Biochemist: The target is a creatininase family protein from Nitrososphaerota: MSIYNLGNDEIKNNKRRIIIPVGSLEQHGPHLPITTDSIIAEYLANQISKKISSYVLPVIPYGVSFEHKPFFNISLSNDLLSDLLTQICISLGENGFNYVIILNGHHGNMGVLQYVPQKVRHFNEKLSVFGINYWQLIEREFDHAGYVETSLMLAIKPNLVHMDKAKKGYVDDKKLHSTYSIFMNKPSSFKITKNGIWGDPTKATKQEGEKIISVTLKNLLRSIKELDELSDL

The starting design is a 76-residue minibinder: MTYREVFERLAARYPEDARRYAAFGERYLREHGLTPASLGPWEQDRFVLAFRRAFPEGRKELQTFLLLFLIEEARR

A model of the two together, with the target as the first chain:
Amino acid sequence: MSIYNLGNDEIKNNKRRIIIPVGSLEQHGPHLPITTDSIIAEYLANQISKKISSYVLPVIPYGVSFEHKPFFNISLSNDLLSDLLTQICISLGENGFNYVIILNGHHGNMGVLQYVPQKVRHFNEKLSVFGINYWQLIEREFDHAGYVETSLMLAIKPNLVHMDKAKKGYVDDKKLHSTYSIFMNKPSSFKITKNGIWGDPTKATKQEGEKIISVTLKNLLRSIKELDELSDL
Amino acid sequence: MTYREVFERLAARYPEDARRYAAFGERYLREHGLTPASLGPWEQDRFVLAFRRAFPEGRKELQTFLLLFLIEEARR
């Protein structure tokens, strides 16, 4: 259940779990909105909350997007996002939540999210914090404004997808994989795509997006149920 | 719970799977010249994909928490 429209007395203290969806504000090629990562993260969090007893925070619509220069991006520093998420988690613990899932929709946030649980535990050892990158729950290579993200957006917000503007971007293969690994730590990695696209959106479909959503939610639900069982033991 | 505690409890429940997945993880890192400390975002994605392809009927939650545990240990 999203807390976005709830009053103070509607947020019950008997719920232990809350989900923080995290996105970004960055270019997604000519055919997808700059809010794509935020839309996907929020959607998945709200869908999973219908299957489990969980609150959902409003999505955090900014992330670490420096790799998108010179394309449009609004980027937080790693330190600022880390401190923001850490302080939100501490506040959630003070409000009686003991179990936080940070559901990440943006690849550039990964470095920050791997440290947030440790930082939170420094202040509150009773608060469990888990970071999950949604694309790591699917059995496909992740992309940027390519087949996967475009198919997801066709299923979630089709009116925001402009398929007539979708064009093939940079396509990774084994030779380019080696070259790409050399550049992984550089903020400007999307420069090499020329059009901001990592992958090929031209064959994306709503039906494939629905399939990816179903697989992602199934695997996310399984992960959460395992965490619940471990907590109950 | 930490990622270490989650992985350890899952490994106690599914000890053969945990052993097989740890062995895969060590072999994969060695064969690609990687360490947990050198697993950047794209290396993590490729690791996960290779892991799931090696064990298509495997426990995806245990695979996920093994990766997160390795990363946590490298960052301590």

Where do they meet?

Structural biologist: On a largely helical surface. The target offers a stretch from H107 to R121, a segment from F130 to E141 that mixes strand, helix and loop, and a helix carrying R222, E226 and L230. The binder faces these with helices 1, 3 and 4. Structures and binding changes alike are a model's predictions for each variant, not measurements.

Biochemist: With the starting design as the baseline, what does R13N+E43D do?

Structural biologist: It is predicted to be strongly deleterious. Binder R13, in helix 1, forms salt bridges with target E226 and E229, while E43 in helix 3 only grazes target S181. A short, neutral asparagine cannot replace that charge pairing, which is a plausible cause, but the model finds no reliable placement for the mutant.

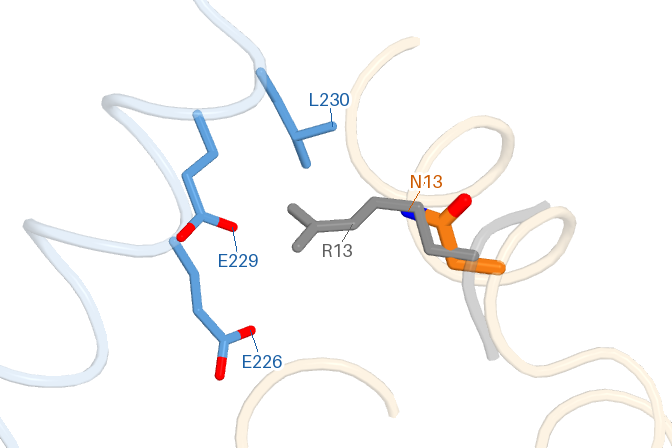
R13N near target E226, E229 and L230, with the old side chain gray, the new one orange and target residues blue. Only one of the repeated predictions is pictured each time, with dashes for its possible hydrogen bonds; the text counts only contacts that most of the models share.

Biochemist: And Y3F+W42E?

Structural biologist: Predicted binding is sharply reduced, and the binding mode is uncertain. Y3 in helix 1 lies against target P117 and F130 and hydrogen bonds to the G131 backbone. W42 in helix 3 covers target H107 and M184. Losing the tyrosine hydroxyl could matter, as could trading a broad ring for a charge.

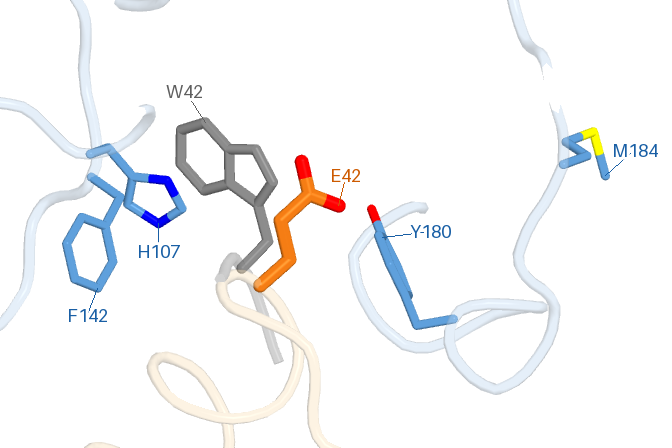
W42E beside target H107, F142, Y180 and M184.

Biochemist: What about R46L+E61K?

Structural biologist: That is computed to be highly unfavorable. R46 in helix 3 only brushes target H177 and S181. E61 in helix 4 rests against target R222, S223 and E226. Lysine would remove the like-charge pairing with E226, but might create another with R222. With no trustworthy model of this complex, that remains a guess.

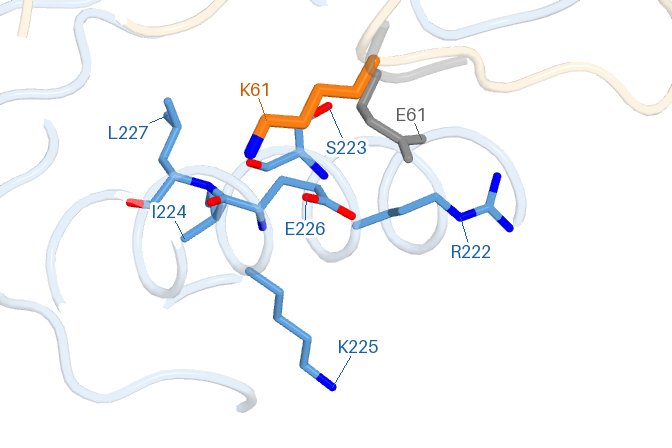
E61K, laid onto the earlier design's pose, with target residues R222 through L227.

Biochemist: How does Y3I+W42L+R52S fare?

Structural biologist: It underperforms badly in silico, with no convincing docked arrangement. Both aromatic residues become smaller aliphatic ones, so hydrophobicity alone may not suffice there. But R52 in helix 3 also hydrogen bonds to the backbone of target Q136 and leans on E139, a reach serine is unlikely to match.

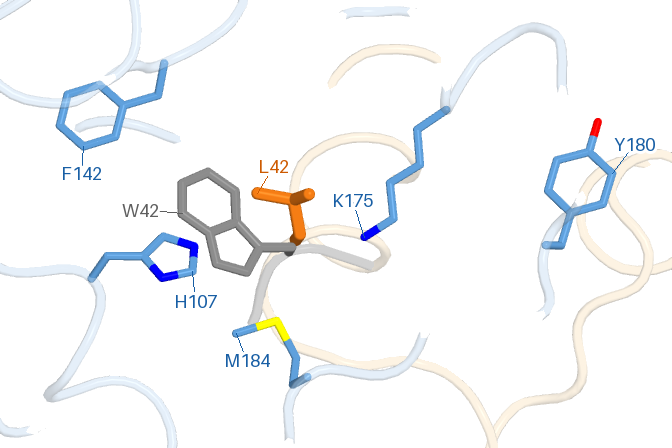
W42L among target H107, F142, K175, Y180 and M184.

Biochemist: And R9I+Y14N?

Structural biologist: Predicted binding is greatly reduced. R9 in helix 1 touches target L230 and hydrogen bonds to its backbone; Y14, in the following loop, hydrogen bonds to target E226. Isoleucine has no side-chain donor and asparagine is much shorter than tyrosine, so both bonds may be lost, though the mutant cannot be placed reliably.

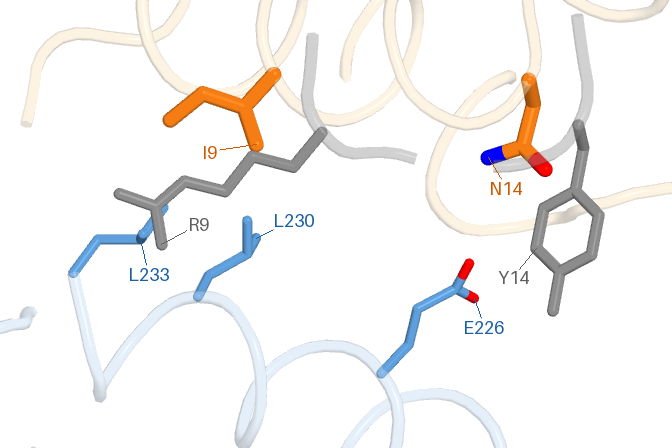
R9I and Y14N with target E226, L230 and L233.

Biochemist: What happens with R59H+K60F?

Structural biologist: It is predicted to be beneficial and becomes the baseline. K60 in helix 4 had a salt bridge with target E139 and touched N219. F60 gives up the bridge, lies against N219 and R222, and makes a backbone hydrogen bond to E226. Loop residue 59 goes from no stable contact to skimming E226.

The binder also repositions: its Y3 gains hydrogen bonds to the backbone of target Q114 and Y115, while its M1 leaves S128 and S231. The ring may seat helix 4 better, but neither mutation is isolated.

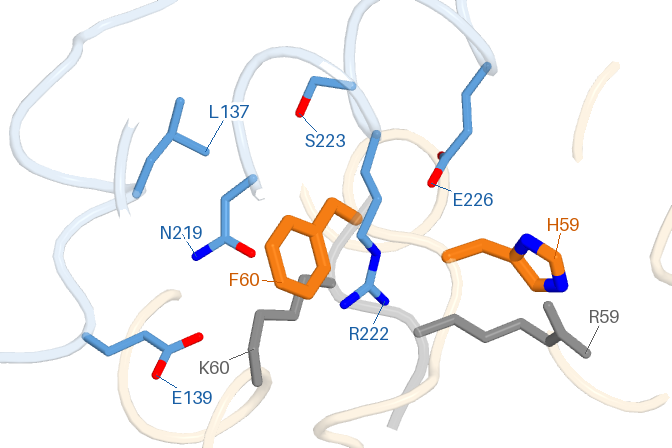
K60F and R59H with target L137, E139, N219, R222, S223 and E226.

Biochemist: From there, what does P56D+E57V do?

Structural biologist: It is computed to be very unfavorable, leaving the binder without a dependable placement. Both residues sit in the loop before helix 4, where P56 makes a backbone hydrogen bond to target R222 and E57 lightly touches it. Replacing a rigid proline and adding a branched valine might reshape that loop.

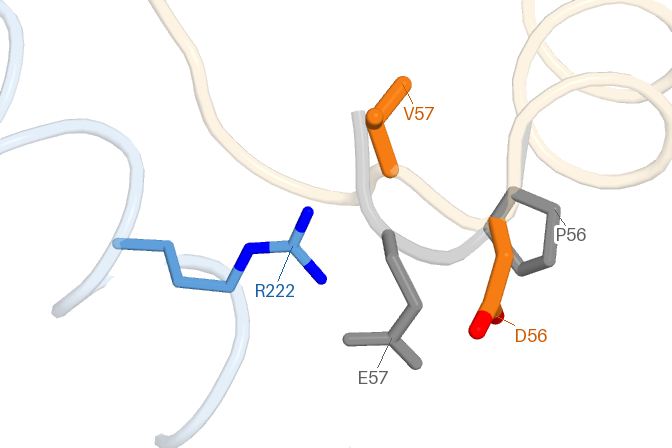
P56D and E57V, laid onto the earlier design's pose, near target R222.

Biochemist: And P41F+V48I?

Structural biologist: Predicted binding is improved, so both helix 3 mutations join the baseline. P41 touched target H107 and M110; F41 covers M110 and G111. Glycine leaves room for a flat ring to approach the target helix, which may explain the gain, although the slightly larger I48 could contribute while keeping valine's contact with target Q136. Elsewhere, binder E57 gains a salt bridge with target R222, and F60 loses contact with that arginine.

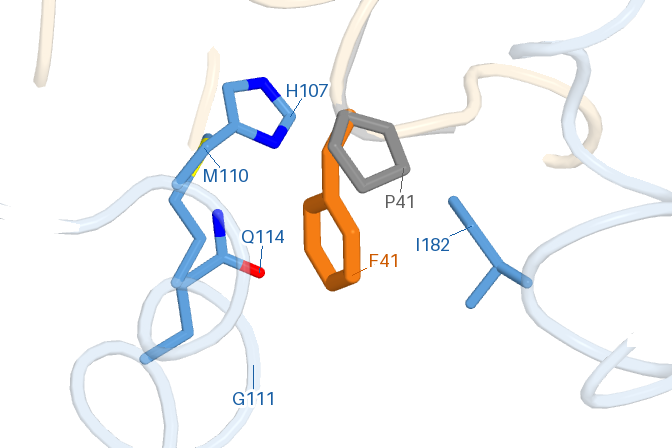
P41F with target H107, M110, G111, Q114 and I182.

Biochemist: What about V6A+E26R+E61Q?

Structural biologist: This mutant outperforms the baseline in silico and replaces it. The mutated residues' own contacts explain little. Q61 keeps glutamate's hydrogen bonds to target S223 and E226 and its contact with L227. Position 26 in helix 2 has no stable target contact either way, and position 6 in helix 1 remains marginal.

A neutral amide may sit more comfortably beside the acidic E226. Binder F65 also gains contact with target F130 and L227, perhaps because alanine makes room. Neither idea is tested alone.

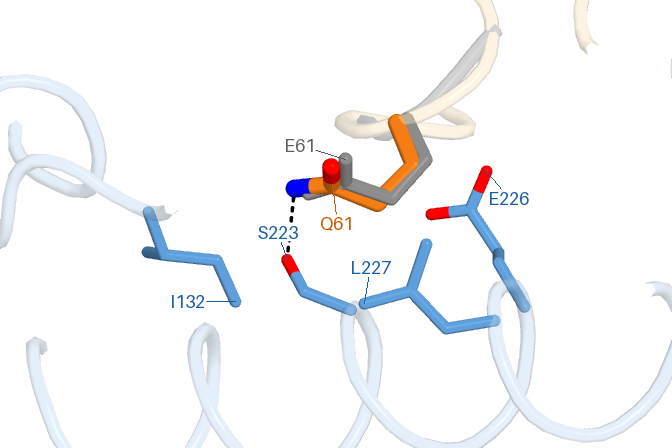
E61Q beside target I132, S223, E226 and L227.

Biochemist: How does F41R+R52E+L62Q compare?

Structural biologist: It is predicted to be severely deleterious, with no credible bound arrangement. It swaps the ring over target M110 and G111 for a charge, and puts an acid where R52 met target E139, inviting repulsion. L62 in helix 4 bonds to target E226 through its backbone, so the effect of that side-chain change is harder to read.

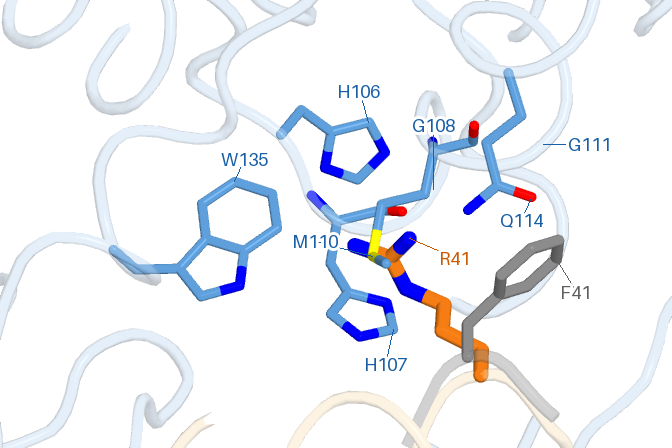
F41R, laid onto the earlier design's pose, near target H107, M110, G111, Q114 and W135.

Biochemist: And M1E+A6V, which restores the valine?

Structural biologist: Predicted binding is reduced. The binder's N-terminal M1 touches target L230 and makes a backbone hydrogen bond to R121. E1 merely rests against R121, with no salt bridge. V6 makes fuller contact with L230, but binder R9 loses that leucine, and R52 loses target Q136 and E139. Those losses may outweigh the local gain.

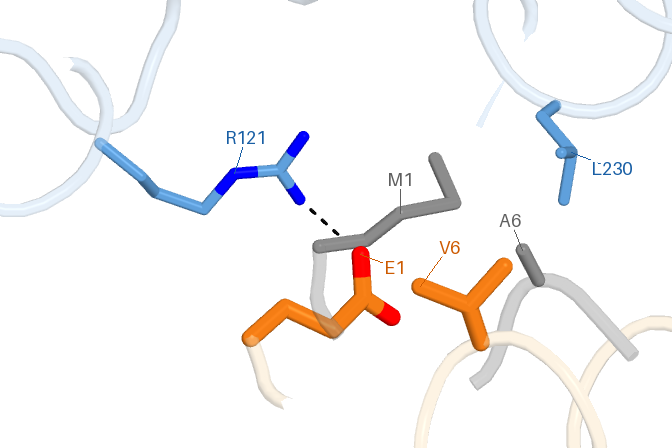
M1E and A6V with target R121 and L230.

Biochemist: What does F41G+R53F+F65M do?

Structural biologist: It falls far behind the baseline in silico. G41 only grazes target H107 and M110. In helix 4, F65 spanned target F130, L227 and L230, whereas M65 keeps just F130. Position 53 in helix 3 remains peripheral to target E139. The likeliest explanation is lost nonpolar coverage at two separate patches.

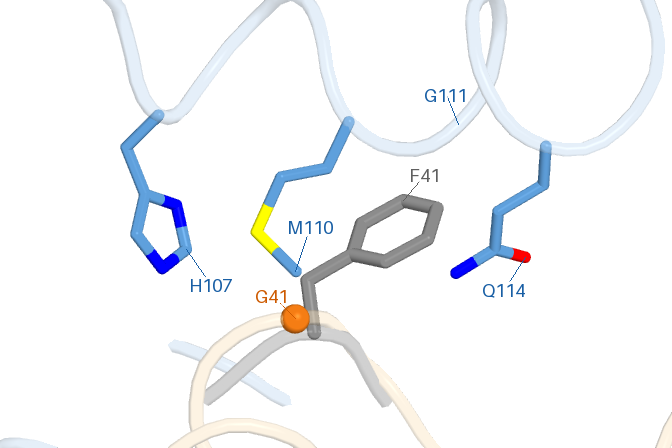
F41G with target H107, M110, G111 and Q114.

Biochemist: And F60A+L68F?

Structural biologist: That is computed to be unfavorable. F60 by now lies against target L137 and N219; alanine loses both and keeps only the backbone bond to E226. Binder E57 and G58 also lose their backbone bonds to target R222. F68 in helix 4 meets target Q114 just as leucine did, so the evidence leans toward a need for bulk at position 60.

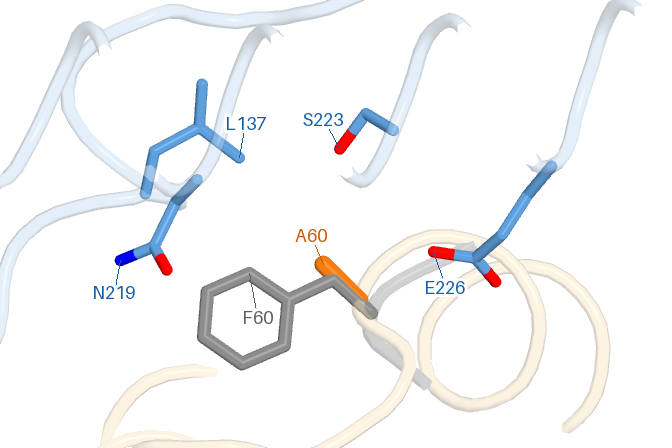
F60A beside target L137, N219, S223 and E226.

Biochemist: What about F41Y+D45E?

Structural biologist: It is predicted to be deleterious, conservative as both changes are. Y41 keeps target G111 but loses M110. D45 in helix 3 hydrogen bonds to target H107, W135 and Q136; the longer E45 retains the bonds to W135 and Q136 but only touches H107. This region may have little tolerance for an added hydroxyl or methylene.

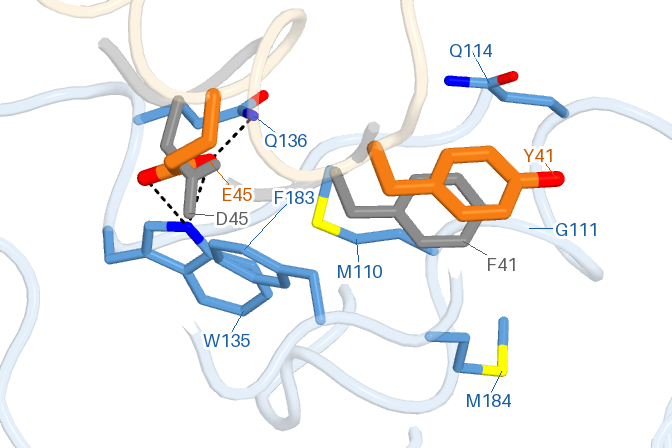
F41Y and D45E near target M110, G111, Q114, W135 and Q136.

Biochemist: How does M1W+A6F fare?

Structural biologist: It underperforms in silico. W1 reaches target R121 and L233 but gives up L230 and the backbone bond to R121. F6 gains target F130. Further away, binder R52 loses target E139 and F60 loses L137, so extra bulk at this end may disturb the fit elsewhere.

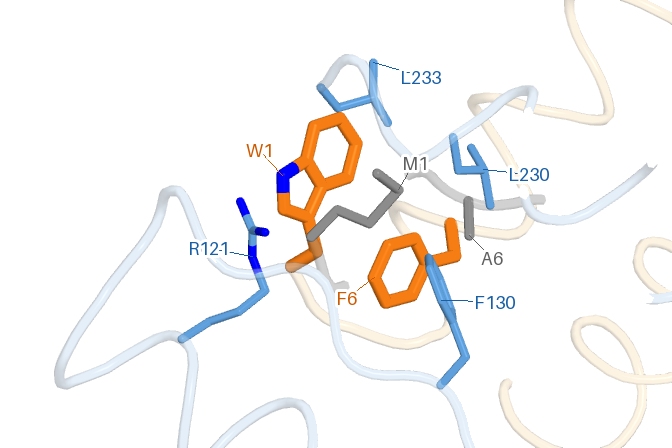
M1W and A6F with target R121, F130, L230 and L233.

Biochemist: And L10F+Y14E+R52Q?

Structural biologist: Predicted binding is markedly reduced, and the binder settles differently. In helix 1, F10 makes weaker contact with target L230 than leucine did. Y14 was hydrogen bonding to target E229, whereas E14 has no stable partner and may be repelled by that acid. Q52 keeps the bond to the target Q136 backbone but loses E139, and binder E57 loses its salt bridge with target R222.

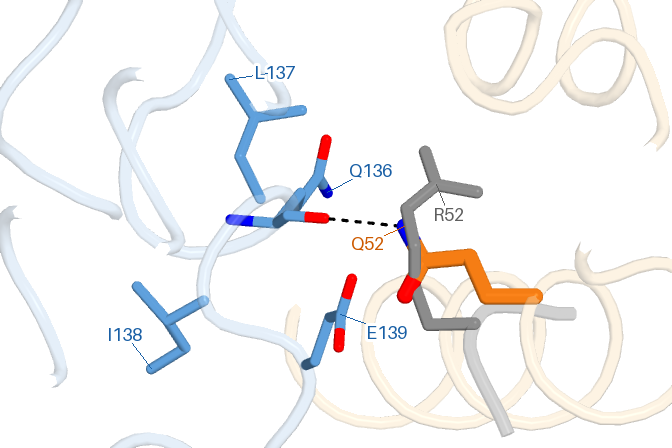
R52Q with target Q136, L137, I138 and E139.

Biochemist: Which design comes out best overall?

Structural biologist: The one carrying V6A+E26R+P41F+V48I+R59H+K60F+E61Q. Its interface is modelled with confidence, and its predicted binding is far better than the starting design's.

Its sequence is: MTYREAFERLAARYPEDARRYAAFGRRYLREHGLTPASLGFWEQDRFILAFRRAFPEGHFQLQTFLLLFLIEEARR

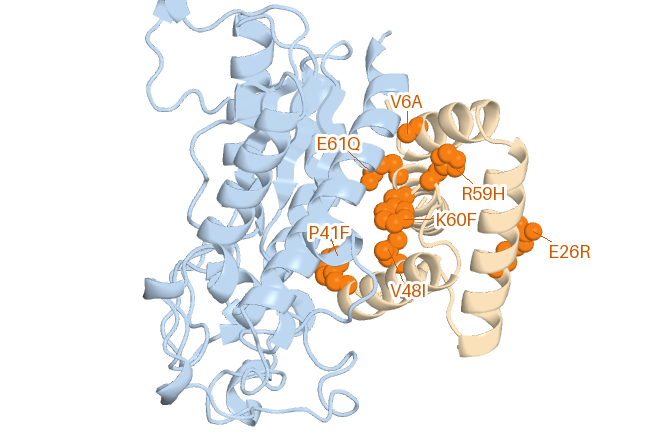
The final complex, with the target pale blue, the binder pale orange and side chains that differ from the start as orange spheres.

Biochemist: So what does this target want from a binder?

Structural biologist: The predictions favor phenylalanine at three binder positions: 41 over target M110 and G111, 60 against L137 and N219, and 65 across F130, L227 and L230. Aromatic Y3 and W42 meet target Q114 and H107, while M1 and L10 cover L230, with a small residue at binder position 6.

Among polar contacts, they favor a short acid at binder 45 for target H107, W135 and Q136, and arginine at 52 for the Q136 backbone and E139. Binder R13 and Y14 suit target E229, neutral Q61 suits S223 and E226, and E57 pairs with K218 and R222.

They argue against shrinking the aromatic residues, enlarging the N-terminal side chains, or putting acids at binder 14 and 52, opposite the target's glutamates. Since every mutant combines several changes, each preference for a single position remains an inference.